# Fitting an antibody Fv to a Rokubacteria SAF domain-containing protein

Target sequence: MAAVLHLLKGADVSLPLTVIAQEVRAGDDVTVALLPGAPTPAALPAGVLVRRVGADLSCGQLLDLVFAADRVVTW

Starting Fv: VH: EVQLVQSGAEVKKPGASVKVSCKASGYTLTSYPMHWVRQAPGQGLEWIGGINISLGLTIYRRKFQGRVTMTADTSTSTVYMELSSLRSEDTAVYYCARTRFYALAYWGQGTLVTVSS VL: DVQVTQSPSSLSASVGDRVTITCRSSQSLLYYNYNYFLSWYLHKPGKAPQLLIYEASNRASGVPDRFSGSGSGTDFTLTISSLQPEDFATYYCMQSLRLPQTFGQGTKVEIK

Structure prediction before any mutation:
């Protein structure tokens, strides 16, 4: 079990969604940060926290999370 | 098992630099930020900064800006902290630490850096 | 910067006593719904700090159940339900919600 931050830049979410689903099943605490221009994913598992950089998070708050999380995964 | 093993104690003169290493095992170094914390004699714990290797980001507490540099060698799974222009007040035990659940769960054994004339 | 302030600075207690240490943050440490980025550490001279509590109330792996954390928002408490000889140490809280991450000034627990 871990605190995981996923950074999404682009539209291809098939692999990210698979990984996130596995993490949720494992009991991980998952946050998805949508970088500027990233589309909102259609089908994230329940309990995943989604934040849009520039709307829900400032760049400074994103940096705070980058250093607080256990794992940071970029897509 | 996560382990953080640091380099040995150092004695330095004022104005010199020190480079402390932290060798990580039991996880992928590039996937997790590494933090540095120190404790001067008679003082509390003080956060110095951190490095996120995969994003190429470093962040330093303002008082250390311009004197501290954090780097990594992924081939040896090692993070370094270099502190320059040393003063007597930089005498401290320096720790590397890694997160778990937004907390510093894994710590190196500490490196005593002594700055004296 | 987010300031965290501990109380008391030091205390003396006997083996078996209940010990309570408080930590107050200058701003809320709530990240999202019940996730508080507040942690507690035990530190003995010559040893690395040891994580006791993460996310305000969760005991870290291998930490005895006499240690518990509580609180929310800006006010947090570490409780040792029955003090043991090995609990003589300095205790720190830390916030990790905002950079720079900051520690409290410490609480030294001395056994009478």

The target is a SAF domain-containing protein from Candidatus Rokubacteria. The site centers on its helical stretch from Leu63 to Ala68, the loop at Ala69 and Asp70, nearby strands and the N-terminus.

Binder residues are marked VH or VL and numbered sequentially along each chain; unmarked residues are the target's. All structures and binding changes here come from computer predictions, with nothing measured at the bench.

## The helix and its flanks

What does VH G50V+L55Y+R100N do? VH Gly50 grazes Phe67, VH Leu55 rests against Leu7 and Val66, and VH Arg100 hydrogen-bonds to Met1 and Asp70.

Predicted affinity decreases sharply. The variant cannot be placed reliably on the target, so contacts cannot show which mutation is responsible.

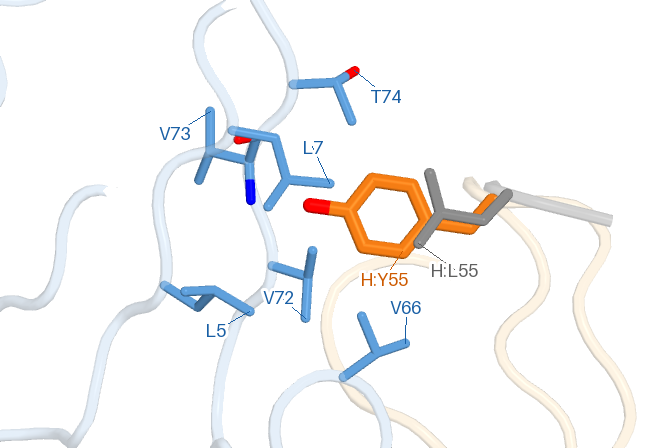
VH L55Y is overlaid on the baseline pose near Leu7, Val66 and Thr74, with the old side chain gray, the new one orange and target residues blue. Throughout, dashed lines are the polar contacts of just the one model drawn; the text counts only contacts that most of the models share.

How does VL A56T+S96A+Q101Y fare? VL Ala56 has no lasting contact, VL Ser96 brushes Ala68, and VL Gln101 brushes Phe67 and Ala68.

The predicted effect is negative. VL Tyr101 hydrogen-bonds to the backbone of Phe67 and Ala68, but VL Phe37 loses Leu65 and Ala68. The new ring may displace useful packing.

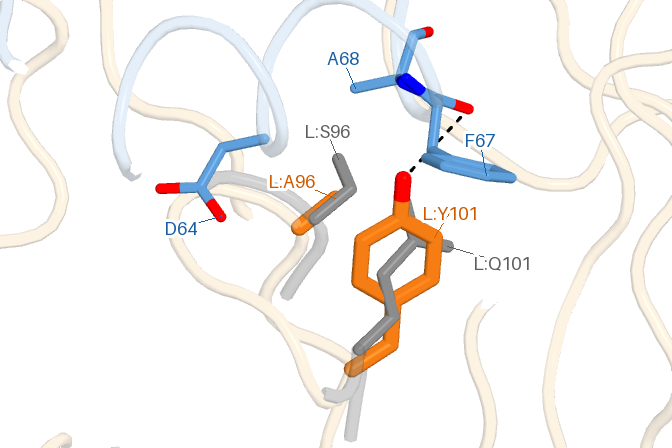
VL Q101Y and VL S96A appear beside Asp64, Phe67 and Ala68.

What follows from VH F101Y + VL Y31G+L99R? VH Phe101 covers Met1 and Ala2. VL Tyr31 hydrogen-bonds to Thr31 and meets Leu49 and Leu65, while VL Leu99 lies against Leu63, Asp64 and Phe67.

This variant is expected to be a weaker binder. VH Tyr101 keeps the old contacts, VL Gly31 holds none, and VL Arg99 trades Phe67 for a salt bridge with Asp64. Lost nonpolar packing plausibly outweighs the new charge pair.

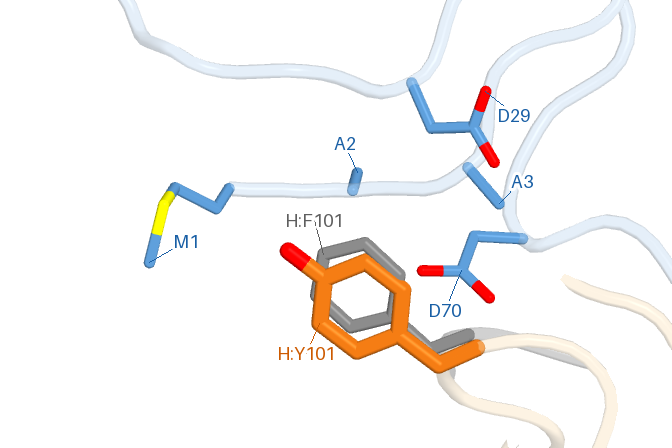
VH F101Y is shown with Met1, Ala2 and Asp70.

Where does VH I51Y+I59N + VL Y32R lead? VH Ile51 skims Phe67, VH Ile59 presses against it, and VL Tyr32 lies on Leu49 and Arg51.

Predicted affinity decreases. VH Tyr51 and VH Asn59 touch Phe67 much as before, while VL Arg32 only grazes Leu49. A polar amide may suit Phe67 poorly, or Arg51 may repel the new arginine.

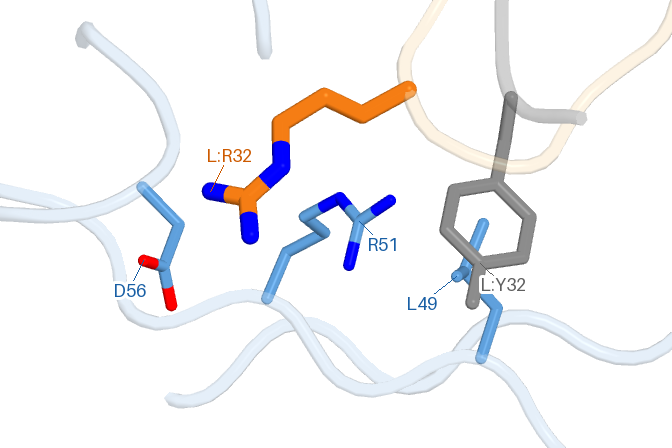
VL Y32R is drawn with Leu49, Arg51 and Asp56.

## CDR-H3 and the loop around Asp70

What happens with VH Y102L alone? The tyrosine contacts Ala3, Ala68 and Ala69 and hydrogen-bonds to Asp29.

A weaker binder is expected. VH Leu102 retains only Ala3 among these partners, though its backbone gains a bond to Asp70. Leucine probably cannot span this alanine-rich surface as a ring does.

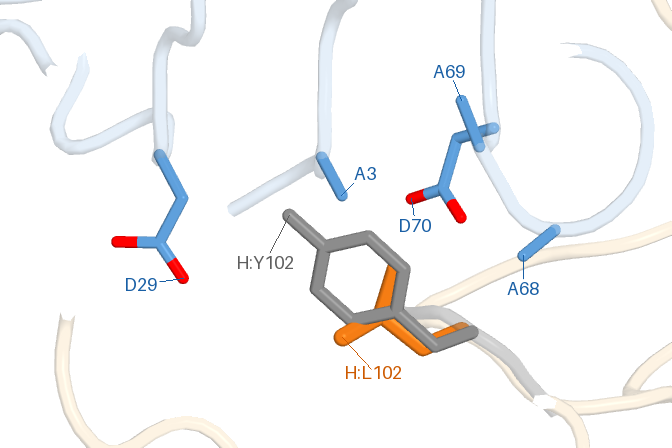
VH Y102L appears among Ala3, Asp29, Ala68, Ala69 and Asp70.

How does VH S31K+T99R + VL Y32Q compare with the baseline, still the starting Fv? VH Ser31 lightly touches Asp70 through Val72, VH Thr99 hydrogen-bonds to the Ala69 backbone, and VL Tyr32 covers Leu49 and Arg51.

Predicted affinity increases, and all three mutations enter the baseline. VH Lys31 leans on Arg71. VH Arg99 hydrogen-bonds to the Phe67 backbone and lies against Ala68 and Asp70, while VL Gln32 keeps only faint contact. VH Tyr102 and VL Gln101 also gain hydrogen bonds. Arginine's reach and positive charge near Asp70 could explain the gain, but its contribution is not isolated.

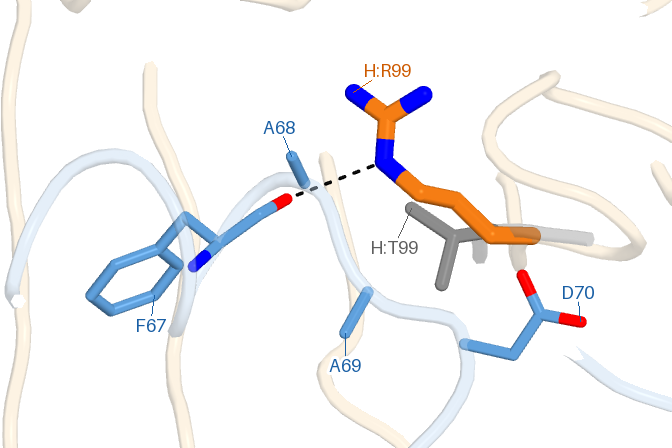
VH T99R is shown with Phe67, Ala68, Ala69 and Asp70.

What is the effect of VH R99A+F101K + VL L99Y? VH Arg99 engages Phe67, Ala68 and Asp70, VH Phe101 covers Met1 and Ala2, and VL Leu99 meets Leu63, Asp64 and Phe67.

The predicted effect is strongly negative, and no dependable complex emerges. Disturbing the loop, N-terminal and helix contacts together may leave too little to orient the Fv.

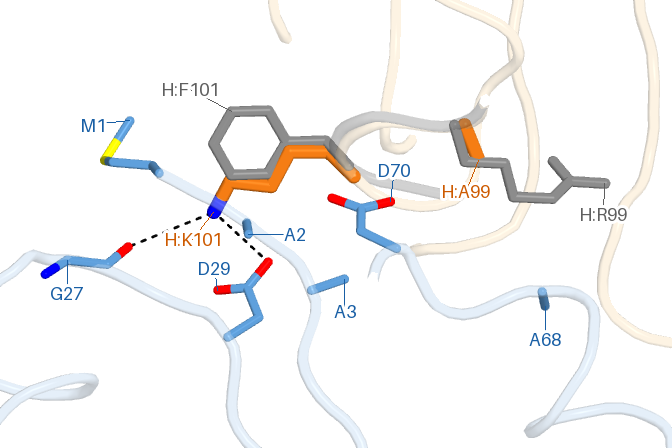
VH F101K and VH R99A are drawn with Met1, Ala2, Asp29, Ala68 and Asp70.

## The CDR-L1 edge

What does VL Q32W change, given that the glutamine only skims Leu49 and Arg51?

Predicted affinity is about the same, so the baseline keeps glutamine. Tryptophan settles against both residues, which suggests that covering this patch adds little.

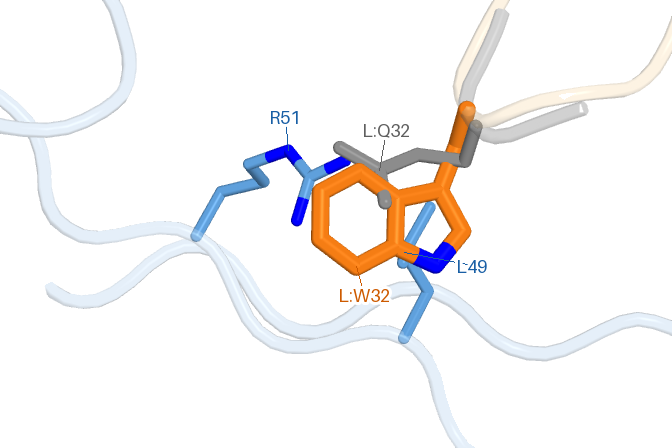
VL Q32W appears beside Leu49 and Arg51.

And VL F37S, which replaces a ring resting on Ala68?

The variant is expected to be a much weaker binder. Serine makes no lasting contact. VH Arg99 shifts its hydrogen bond from Phe67 to Ala68, and VH Arg100 loses its bond to Met1. The ring likely both covers the helix and helps position CDR-H3.

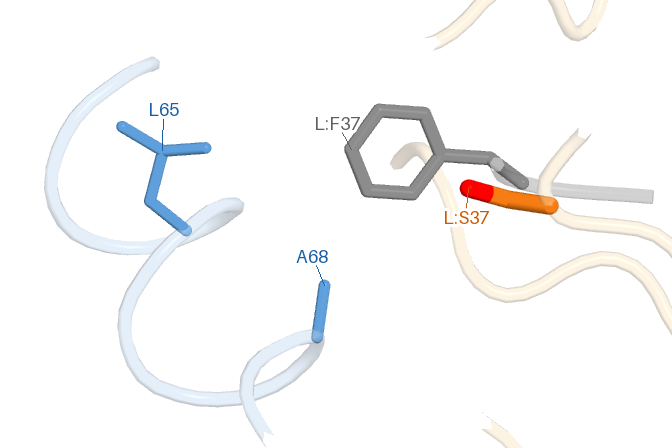
VL F37S is shown with Leu65 and Ala68.

## Phe67, the neighboring strands and the N-terminus

How does VH P33I+R99T + VL L99K turn out? VH Pro33 brushes Val66, Phe67 and Asp70, VH Arg99 bonds to the Phe67 backbone, and VL Leu99 sits against Leu63, Asp64 and Phe67.

Predicted affinity decreases steeply. With no trustworthy pose the cause stays open, although all three mutations alter the surroundings of Phe67.

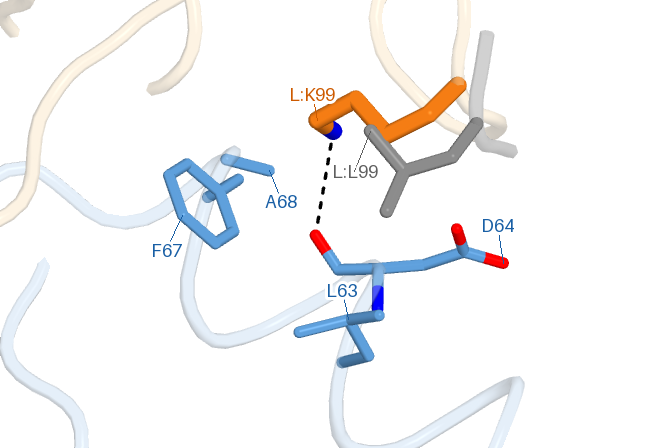
VL L99K is drawn with Leu63, Asp64, Phe67 and Ala68.

What comes of VH L55F, where the leucine touches Leu7, Val66 and Thr74?

The predicted effect is large and negative. Phenylalanine keeps Leu7 and Thr74 and exchanges Val66 for Val72. That modest shift hardly explains the loss, though a bulky ring may fit poorly here, as the earlier variant containing VH L55Y also suggests.

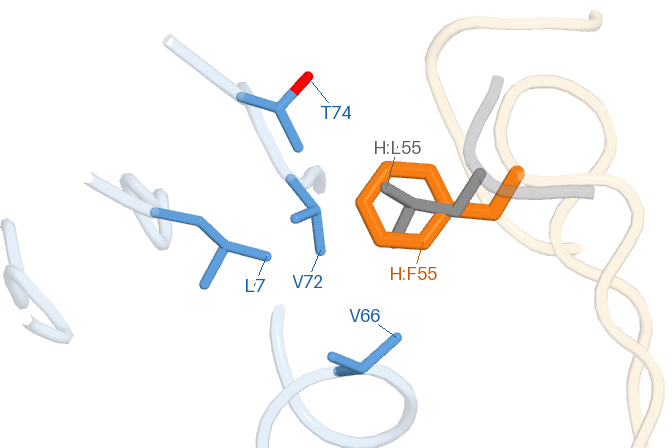
VH L55F appears among Leu7, Val66, Val72 and Thr74.

What about VH R99T + VL S96M+Q101Y? VH Arg99 and VL Gln101 both hydrogen-bond to the Phe67 backbone, and VL Ser96 grazes Ala68.

A far weaker binder is expected. All three new side chains meet Ala68, and hydrogen bonds form to Asp64, Ala68 and Ala69. However, both of those bonds to Phe67 vanish, VL Phe37 loses Ala68, and VL Leu99 loses Phe67. As in the earlier variant with VL Q101Y, added bulk seems to displace more useful contacts.

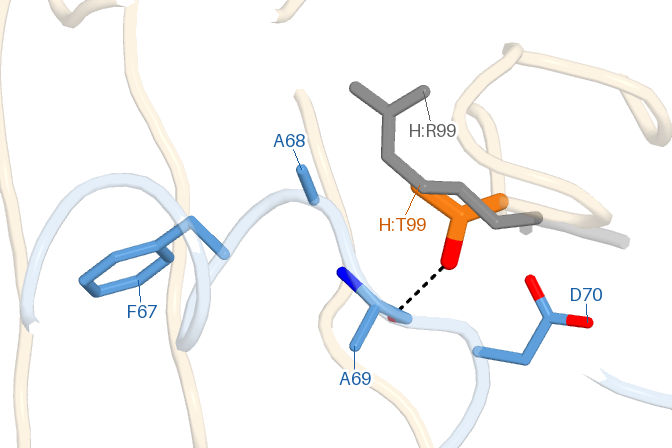
VH R99T is shown with Phe67, Ala68, Ala69 and Asp70.

Does VH I59L, swapping one isomer for another against Phe67, make a difference?

Its predicted effect is negative. Leucine still reaches Phe67, but VH Asn52 no longer does. Isoleucine's branching may shape this pocket better.

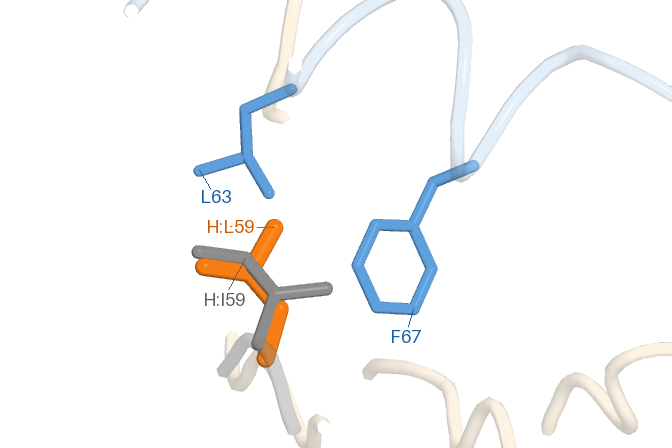
VH I59L is drawn beside Leu63 and Phe67.

How does VH F101H behave? The phenylalanine covers Met1 and Ala2, and its backbone hydrogen-bonds to Asp70.

The predicted effect is roughly neutral, and the baseline stands. Histidine gives up Ala2 but preserves Met1 and the backbone bond, so the Ala2 contact appears dispensable.

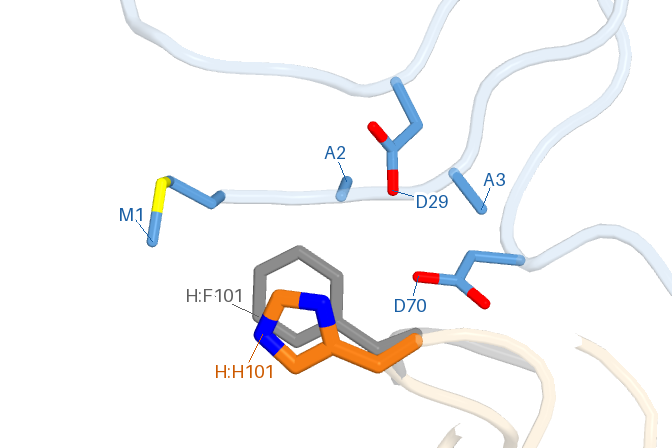
VH F101H appears with Met1, Ala2 and Asp70.

What results from VH N52L, at an asparagine lying against Phe67?

Predicted affinity increases, and the mutation joins the baseline. Leucine contacts both Phe67 and Val72, probably matching these nonpolar neighbors better than an amide does. VL Tyr31 regains Leu65, while VH Leu55 releases Leu7 and Val66, so those two contacts seem inessential.

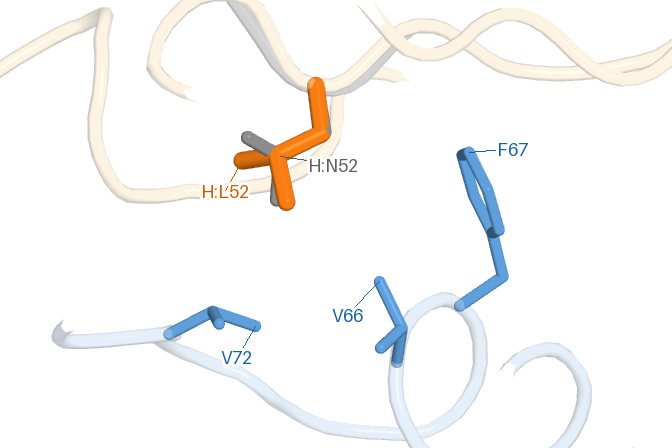
VH N52L is shown with Val66, Phe67 and Val72.

## The whole interface

The best design carries VH S31K+N52L+T99R + VL Y32Q. Its interface is confidently modelled, and it is expected to be a much stronger binder than the starting Fv.

Final Fv: VH: EVQLVQSGAEVKKPGASVKVSCKASGYTLTKYPMHWVRQAPGQGLEWIGGILISLGLTIYRRKFQGRVTMTADTSTSTVYMELSSLRSEDTAVYYCARRRFYALAYWGQGTLVTVSS VL: DVQVTQSPSSLSASVGDRVTITCRSSQSLLYQNYNYFLSWYLHKPGKAPQLLIYEASNRASGVPDRFSGSGSGTDFTLTISSLQPEDFATYYCMQSLRLPQTFGQGTKVEIK

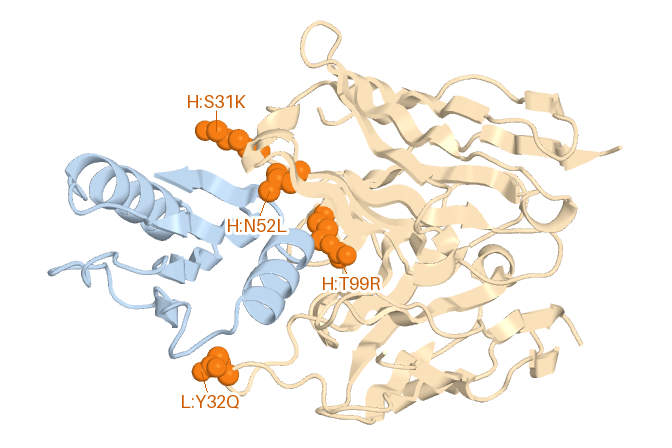
The final complex shows the target in pale blue and the binder in pale orange, with mutated side chains as orange spheres.

The predictions favor a nonpolar pocket around Phe67, lined by VH Pro33, VH Leu52, VH Leu57, VH Ile59 and VL Leu99. They pair it with hydrogen bonds to the Phe67 backbone from VH His35, VH Arg99 and VL Gln101, although arginine's advantage appears only in combination. Aromatic rings are preferred at VL Phe37 and VH Tyr102, both against Ala68. There is more freedom at VL position 32, which accepts glutamine or tryptophan, and VH position 101, which accepts phenylalanine or histidine.

The predictions argue against shrinking the rings on Ala68, putting a ring at VH position 55, or changing the branching of VH Ile59. Less certainly, because the evidence comes from combined mutations, they also disfavor replacing VL Leu99 with charged or aromatic residues and crowding the helix with tyrosine at VL position 101.